# Fitting a nanobody to a DUF4125 family protein

A protein surface that mixes hydrophobic and charged groups poses a double problem: a binder must cover the nonpolar side chains while supplying partners for the polar groups it removes from water. The site on this DUF4125 family protein from Phascolarctobacterium was such a surface, with aromatic and aliphatic residues on helices and acidic residues on neighbouring loops. Every structure described here, and every gain, loss or tie, was computed rather than measured.

Target sequence: MQRNEIMQRIIDLETEMFMSVNAEEAVPANTIPAFKEMRRMTYSVLSDKTVALWLCDLETAKKDGRNVMTEKYALIGDQIPTLRDNPQIERIVDIEEKWMNELAFKYPHAVKRERANAELFRKYALCELQTWSPAAVNSYFEDIKKAMEEGRNLAEERYDNLYQNIGKGRLRDVEDSLK

Starting nanobody: QVQLVESGGGLVQAGGSLRLSCAASGLTNSNTFTAWFRRAPGKEREFVAAISSSGKSAYYADSVKGRFTISRDHAKNTVSLQMNSLRPEDTAVYYCAAVKYLFLNLIDDEGQYNYWGQGTRVTVSA

Predicted complex (target, then binder):
């Protein structure tokens, strides 16, 4: 299966789970396009191996009757305990925080809202990875280590990919437009 | 259905303290966050503080950090905002809000909050 097919399947599965995250109230339909773009951004920087492992995790979750979106949001709201004690998750999130702090310094206008929500960012990142299998987490950590060796900031790449996809250029162009 | 009712507003002198309460009816543990927002005369509504359903995670606007404390009483199904060292710029109508799930990691995005109270007025005199 090619990367683009894997990515489309991931987005389809996550959208299905997102739409059913609350059995009592439907998510507003107007949130679905933005949800899809944010998930595409999130995964746009992952290796083919990590993307494939995450698809496997999503398919396993669906087979087992689990909804990983419900798990993530329940973890964020402290409604359930952490699913595992995995120090790799904290190591990954420490690096992601460092990358976001670098962006806040370089692009203070473009990431103003993210800077104001830095504590929540850490919570979201930890809870996201809590839903991943150990194999997927380990593969993502290898992606992060490779990016660091190459002098890359994956948070910057995510935003560049998002803004280019919606026709706004790169993160630097967005910053320059806001001054 | 979820209904939120604020109480505890009033007139207080600068440097004073006030405690707001948000009573919820129909709320269950399914809401992930409860928050306080405020609207000063002639201004847009702004985020003040939020607390998770368990009460273990709390978030504050920079302007109130260190002066305000948000807390949850599970037995009474209430969320409180203790406001200390009040300043005239804290004068506003204070609104309690709740969200089933916070889909974006933007605690201060009022558009994500599904349920709102009618507000309670706080006036801080110089």
């Amino acid at each position: 299966m090619q990367r683009n097919e894997i990515m489309q399947r991931i987005i389809d599965l996550e959208t299905e789970m997102f739409m059913s995250v609350n059995a009592e109230e439907a998510v507003p339909a107007n949130t679905i396009p933005a949800f899809k773009e944010m998930r595409r951004m999130t995964y746009s920087v992952l290796s083919d191996k990590t993307v494939a492992l995450w698809l496997c995790d999503l398919e396993t979750a669906k087979k087992d009757g689990r909804n990983v979106m419900t798990e993530k949001y329940a973890l964020i709201g402290d409604q359930i305990p952490t699913l595992r004690d995995n120090p790799q998750i904290e190591r990954i999130v420490d690096i992601e925080e460092k990358w976001m702090n670098e962006l806040a310094f370089k692009y203070p206008h473009a990431v103003k809202r993210e800077r104001a929500n830095a504590e929540l960012f850490r919570k979201y990142a930890l809870c996201e990875l809590q839903t991943w299998s150990p194999a997927a987490v380990n593969s993502y950590f290898e992606d992060i280590k490779k990016a660091m060796e190459e002098g890359r900031n994956l948070a910057e790449e995510r935003y560049d990919n998002l803004y280019q996809n919606i026709g706004k250029g790169r993160l630097r162009d967005v910053e320059d437009s806001l001054k | 259905q979820v209904q939120l009712v604020e109480s505890g507003g009033g007139l207080v002198q600068a440097g004073g303290s006030l405690r707001l309460s948000c009573a919820a009816s129909g709320l269950t543990n399914s809401n992930t966050f409860t928050a306080w927002f405020r609207r000063a005369p002639g201004k847009e509504r702004e985020f003040v503080a939020a607390i998770s359903s368990s009460g273990k995670s709390a978030y504050y606007a920079d302007s109130v950090k260190g002066r305000f404390t948000i807390s949850r009483d599970h037995a009474k199904n209430t969320v409180s905002l203790q406001m200390n060292s009040l300043r005239p710029e804290d004068t506003a109508v204070y609104y309690c809000a709740a969200v089933k799930y916070l889909f974006l990691n933007l605690i201060d995005d009022e558009g994500q909050y599904n349920y709102w109270g009618q507000g309670t007025r706080v006036t801080v005199s110089a």

Residues are numbered sequentially along each chain, without an antibody numbering scheme. All mutations were in the binder, and the starting nanobody served as the first lead.

1. The first variant was S53D/D108K. In CDR2, S53 hydrogen-bonded to the backbone of target G77, while in CDR3, D108 formed a salt bridge with target R113 and a hydrogen bond with N117. The variant ranked worse and was set aside. D53 now bonded to target Q79, and K108 to the backbone of target A116. These bonds probably failed to compensate for those surrendered.

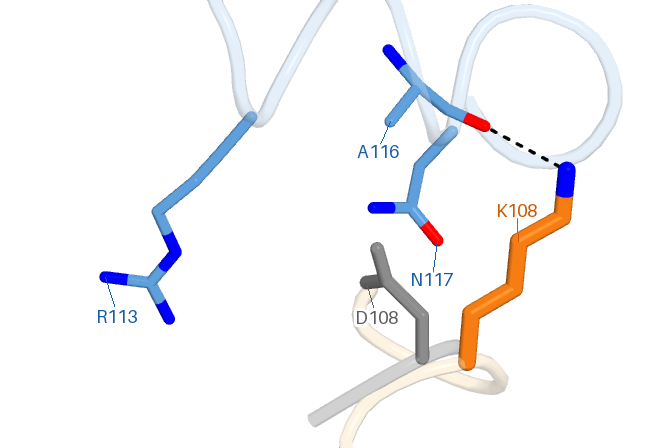
D108K beside target R113, A116 and N117, with the old side chain in gray, the new one in orange and target residues in blue. Dashes in these pictures mark polar contacts in a single prediction; the text follows the consensus of the predictions, so the two can differ.

2. K56R/D108T changed K56 in CDR2, which only grazed target D78, and D108, the partner of target R113 and N117. It ranked better and became the current lead. The pose shifted, with R56 lying against target D78 and bonding to its backbone, and T108 packing against and hydrogen-bonding to target E114 and N117. A closer polar fit may have outweighed the lost salt bridge, although neither mutation was tested alone.

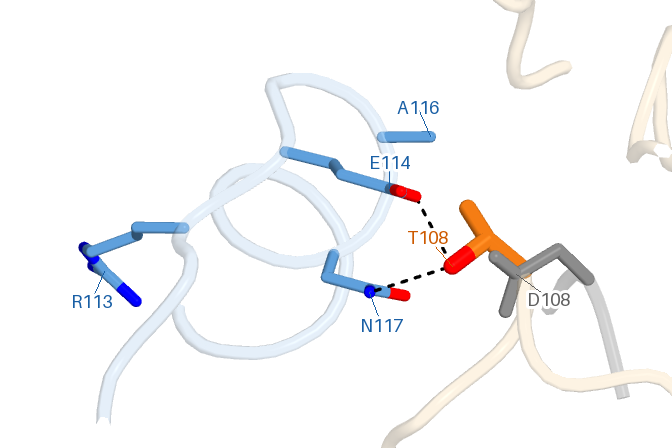
D108T with target R113, E114, A116 and N117.

3. In N29H/S53Q, the CDR1 asparagine had no consistent partner, whereas the serine bonded to target Q79 and the G77 backbone. The ranking was essentially unchanged, and the current lead stayed. H29 made a backbone hydrogen bond to target Q79, and Q53 rested against the same residue. The serine's bonds thus appeared replaceable, at least in this pairing.

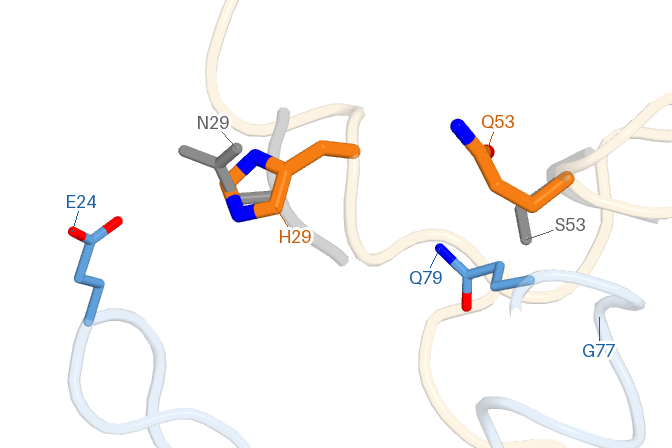
N29H and S53Q with target E24, G77 and Q79.

4. K100R/N105S altered two CDR3 residues: K100, salt-bridged to target E25, and N105, in contact with target Y124. This variant ranked about level with the current lead and was not kept. R100 preserved the salt bridge, and S105 touched target L120 and Y124. Conserving the charge and exchanging one small polar residue for another probably changed little.

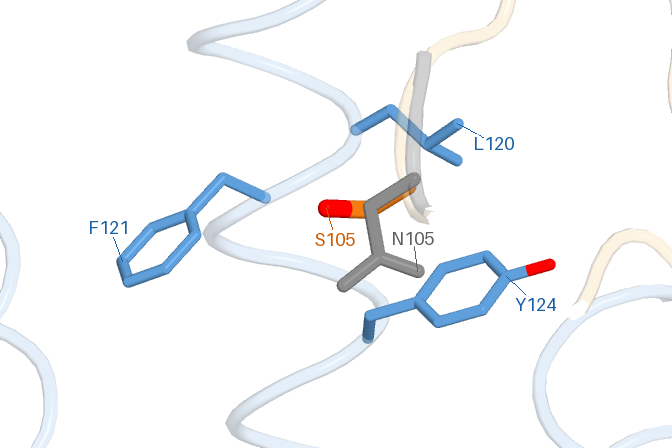
N105S with target L120, F121 and Y124.

5. G26N/Y59R replaced a CDR1 glycine at the fringe of target E25 and a CDR2 tyrosine lying against target E119 and L120. It ranked far worse. No reliable pose emerged, so contacts could not explain the result.

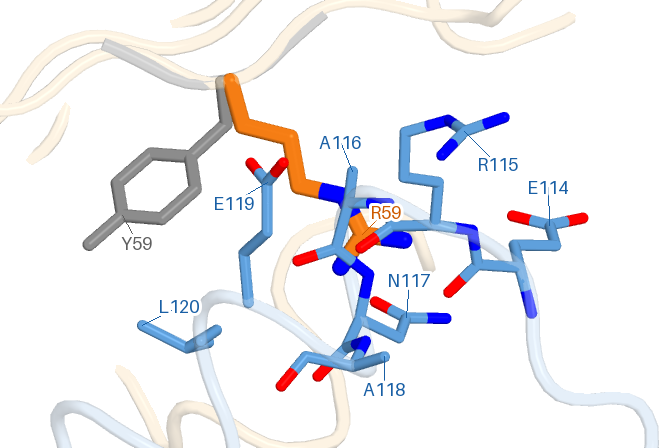
Y59R, laid onto the earlier design's pose, near target A116, E119 and L120.

6. Next came T32I/L106V. In the current lead, T32 of CDR1 had no stable contact, and L106 of CDR3 only brushed target N117 and L120. The variant ranked better, and both mutations were carried forward. I32 packed against target Y73 and G77, while V106 remained as peripheral as the leucine. Added hydrophobic contact at position 32 was the likelier cause, though the pair was not separated.

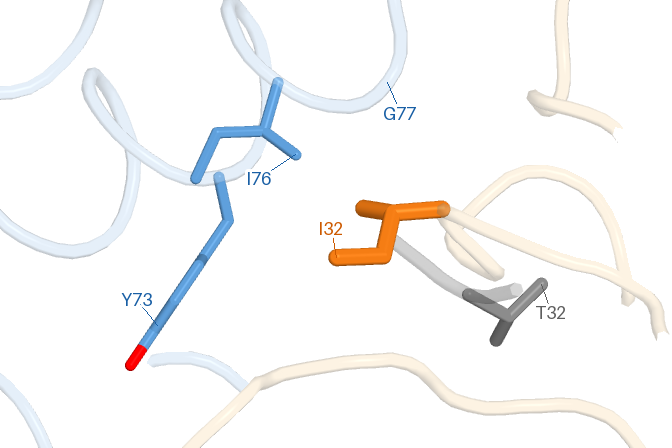
T32I with target Y73, I76 and G77.

7. S53T/Y59T put threonine in place of both the serine bonded to target G77 and Q79 and the tyrosine covering target E119 and L120. The result ranked far worse. T53 touched target Q79 without the serine's hydrogen bonds. T59 met target A116 and bonded to E119 but no longer reached L120, suggesting that a short polar side chain was a poor substitute for the ring.

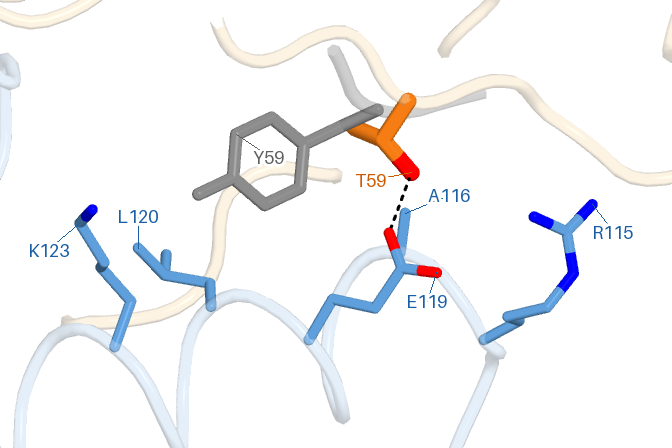
Y59T with target A116, E119 and L120.

8. F103L/N105P acted on CDR3, where F103 sat against target F18, T31, A34 and F35, and N105 against target Y124. Ranking better, it became the current lead. L103 retained target F18, A34 and F35, while P105 contacted target L120, F121 and Y124. Binder L102 also gained a backbone hydrogen bond to target Y124. Proline may have supplied nonpolar surface and stiffened the loop, but the leucine could also have contributed.

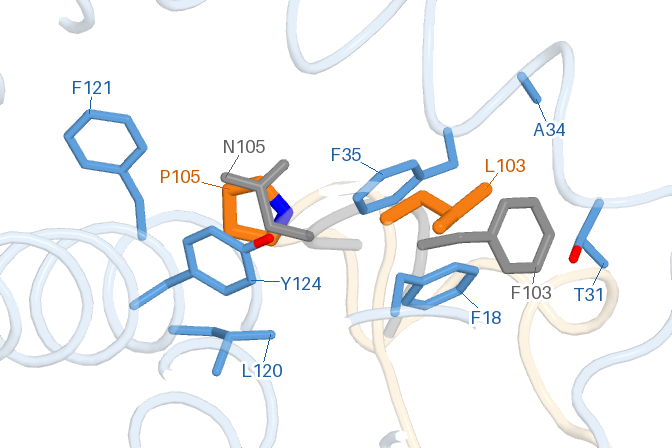
F103L and N105P with target F18, A34, F35, L120, F121 and Y124.

9. F33S/R56I removed a CDR1 ring spanning target I76 and L120, together with the arginine bonded to the backbone of target D78. It ranked far worse than the current lead. S33 found no lasting contact, and I56 touched target D78 without a hydrogen bond. Lost hydrophobic packing, the lost bond or both could account for the drop.

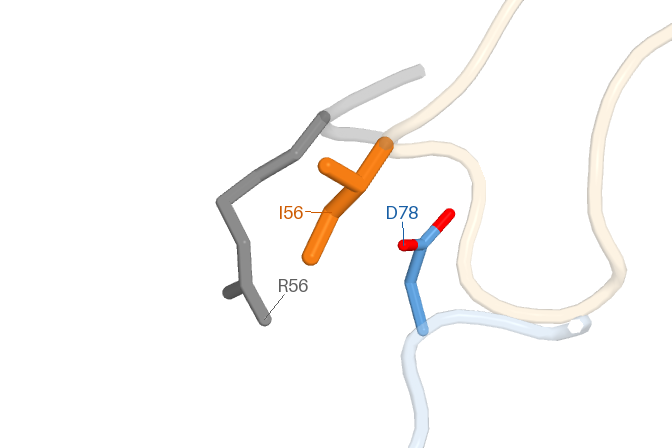
R56I beside target D78.

10. R56K/Y59R restored the original lysine where arginine engaged target D78, and exchanged the tyrosine on target E119 and L120. The ranking was far worse. K56 had no steady partner, and R59 lay against target A116. Positive charge alone seemed insufficient here, since neither new side chain paired with the nearby acids.

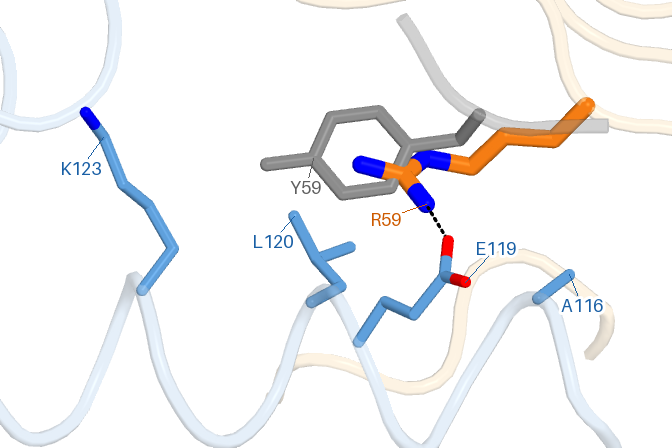
Y59R with target A116, E119, L120 and K123.

11. L102F/Y115R returned to CDR3. L102 touched target L120 and bonded through its backbone to target Y73 and Y124, while binder Y115 hydrogen-bonded to target E25. The variant ranked about the same, leaving the current lead in place. F102 reproduced the leucine's contacts, and binder R115 formed a salt bridge with target E25. The backbone bonds apparently tolerated either side chain, and the ion pair may have offered little over the bond it replaced.

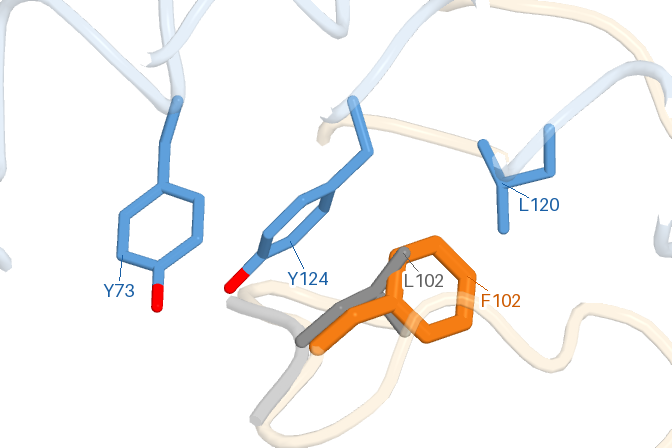
L102F with target Y73, L120 and Y124.

12. S54R/I107W enlarged two residues. S54 in CDR2 shared a backbone hydrogen bond with target G77 and touched D78; I107 in CDR3 contacted target A116 and L120 and bonded through its backbone to N117. This pair ranked worse. R54 lay against target D78 and Q79 without the G77 bond, while W107 kept the isoleucine's contacts and added a bond to the target A116 backbone. The extra bulk may have displaced neighbours, since binder R56 lost its bond to target D78 and binder Y59 left target L120.

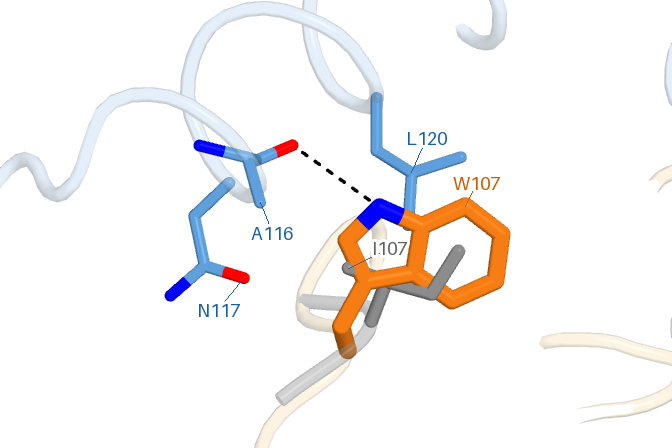
I107W with target A116, N117 and L120.

13. I32R/Y59M exchanged the isoleucine on target Y73 and G77 and the tyrosine on target E119 and L120. It ranked far worse. R32 made no persistent contact, whereas M59 reached target A116 and L120. Arginine probably suited the isoleucine's niche poorly, and flexible methionine may have been an incomplete replacement for a flat ring.

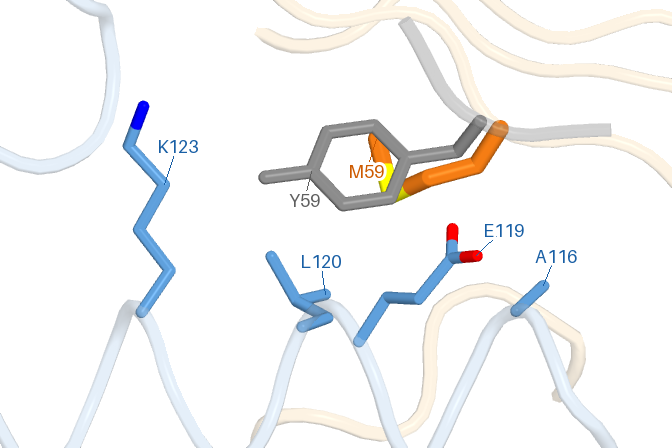
Y59M with target A116, E119, L120 and K123.

14. In S52Q/I107F, the CDR2 serine had fitted against target G77 and D78, hydrogen-bonding to the latter, and the isoleucine had engaged target A116, N117 and L120. A far worse ranking followed. F107 preserved the old contacts, but Q52, still beside target G77, gave up D78 and bonded to the I76 backbone. Binder I32 also lost target Y73. The longer glutamine may have disturbed a closely fitted region.

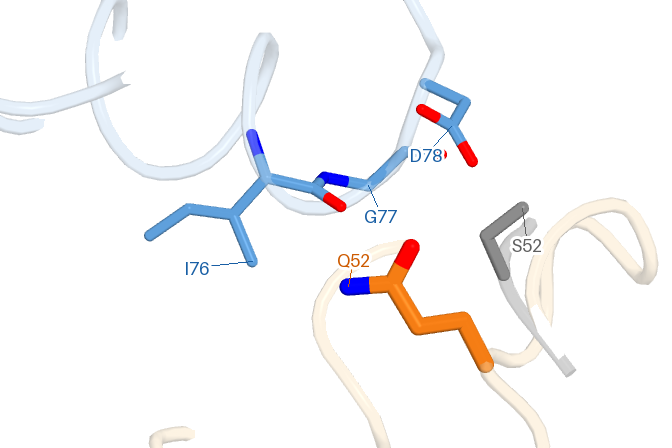
S52Q with target I76, G77 and D78.

15. S53G/Y101F removed the hydroxyls of S53, bonded to target G77 and Q79, and of CDR3 residue Y101, seated against target F18, V27 and Y73. The variant ranked worse. G53 scarcely reached the target, while F101 kept target V27 but traded F18 and Y73 for V21, N22 and P28. Either the missing hydrogen bonds or the loss of aromatic neighbours could have been responsible.

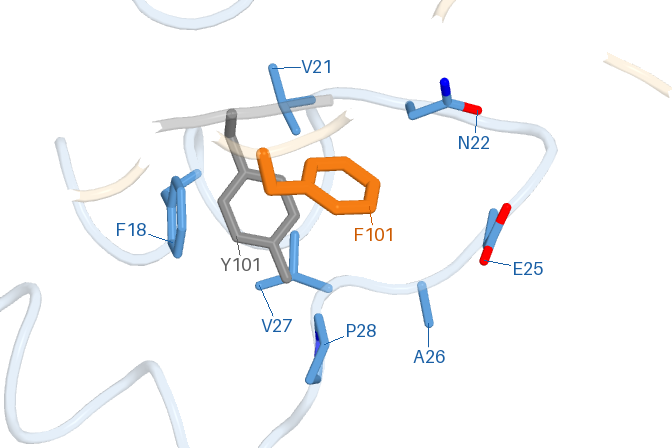
Y101F with target F18, V21, N22, V27 and P28.

16. S52F/S53V placed hydrophobic residues where the serines had hydrogen-bonded along target G77, D78 and Q79. It ranked worse than the current lead. F52 rested on target I76 and G77, V53 had no stable partner, and binder I32 lost target Y73. Nonpolar contact apparently did not repay the loss of hydrogen bonding to this loop.

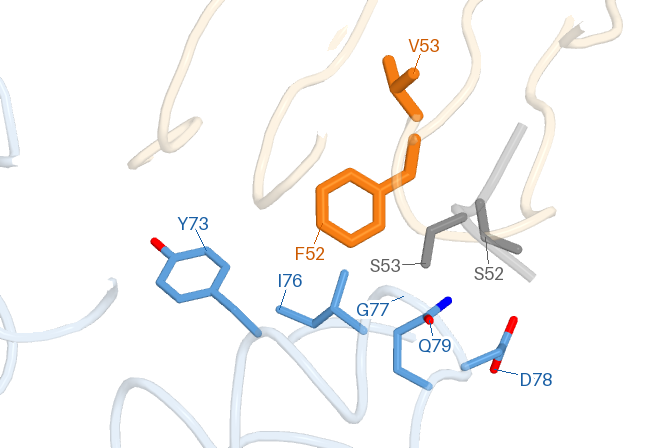
S52F and S53V with target Y73, I76, G77, D78 and Q79.

The best design overall was variant 8, which carried T32I/K56R/F103L/N105P/L106V/D108T. It ranked far better than the starting nanobody, and its interface was predicted with confidence.

Final sequence: QVQLVESGGGLVQAGGSLRLSCAASGLTNSNIFTAWFRRAPGKEREFVAAISSSGRSAYYADSVKGRFTISRDHAKNTVSLQMNSLRPEDTAVYYCAAVKYLLLPVITDEGQYNYWGQGTRVTVSA

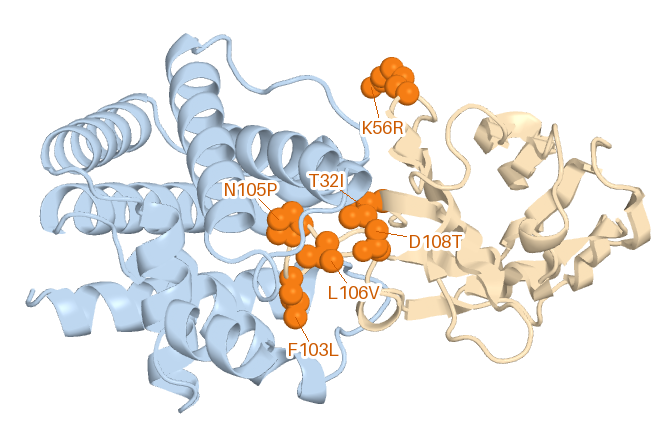
The final complex, with the target in pale blue, the binder in pale orange and side chains that differ from the start as orange spheres.

Against the target's helices, the predictions favored nonpolar side chains. Binder I32 and F33 covered the region around target Y73 and I76, binder Y101 and L103 met target F18, and binder L104 reached target M38. Binder P105 and I107 lay against target L120, as did Y59. Every variant that replaced this tyrosine ranked far worse, so it appeared worth preserving, although each also carried a second mutation.

Along the target's G77 to Q79 segment, the predictions favored hydrogen bonding from small serines at binder positions 52 to 54 and from arginine at 56. At binder position 108, they favored a compact, neutral threonine facing target E114 and N117. Binder positions 100, 102 and 115 accepted the alternatives tried, as did position 53 with glutamine in one pairing. Subject to the same caution about paired mutations, the changes to avoid were bulky residues at 52, 54 and 107, polar or charged residues at 32 and 33, lysine at 108, and the loss of R56 or Y59.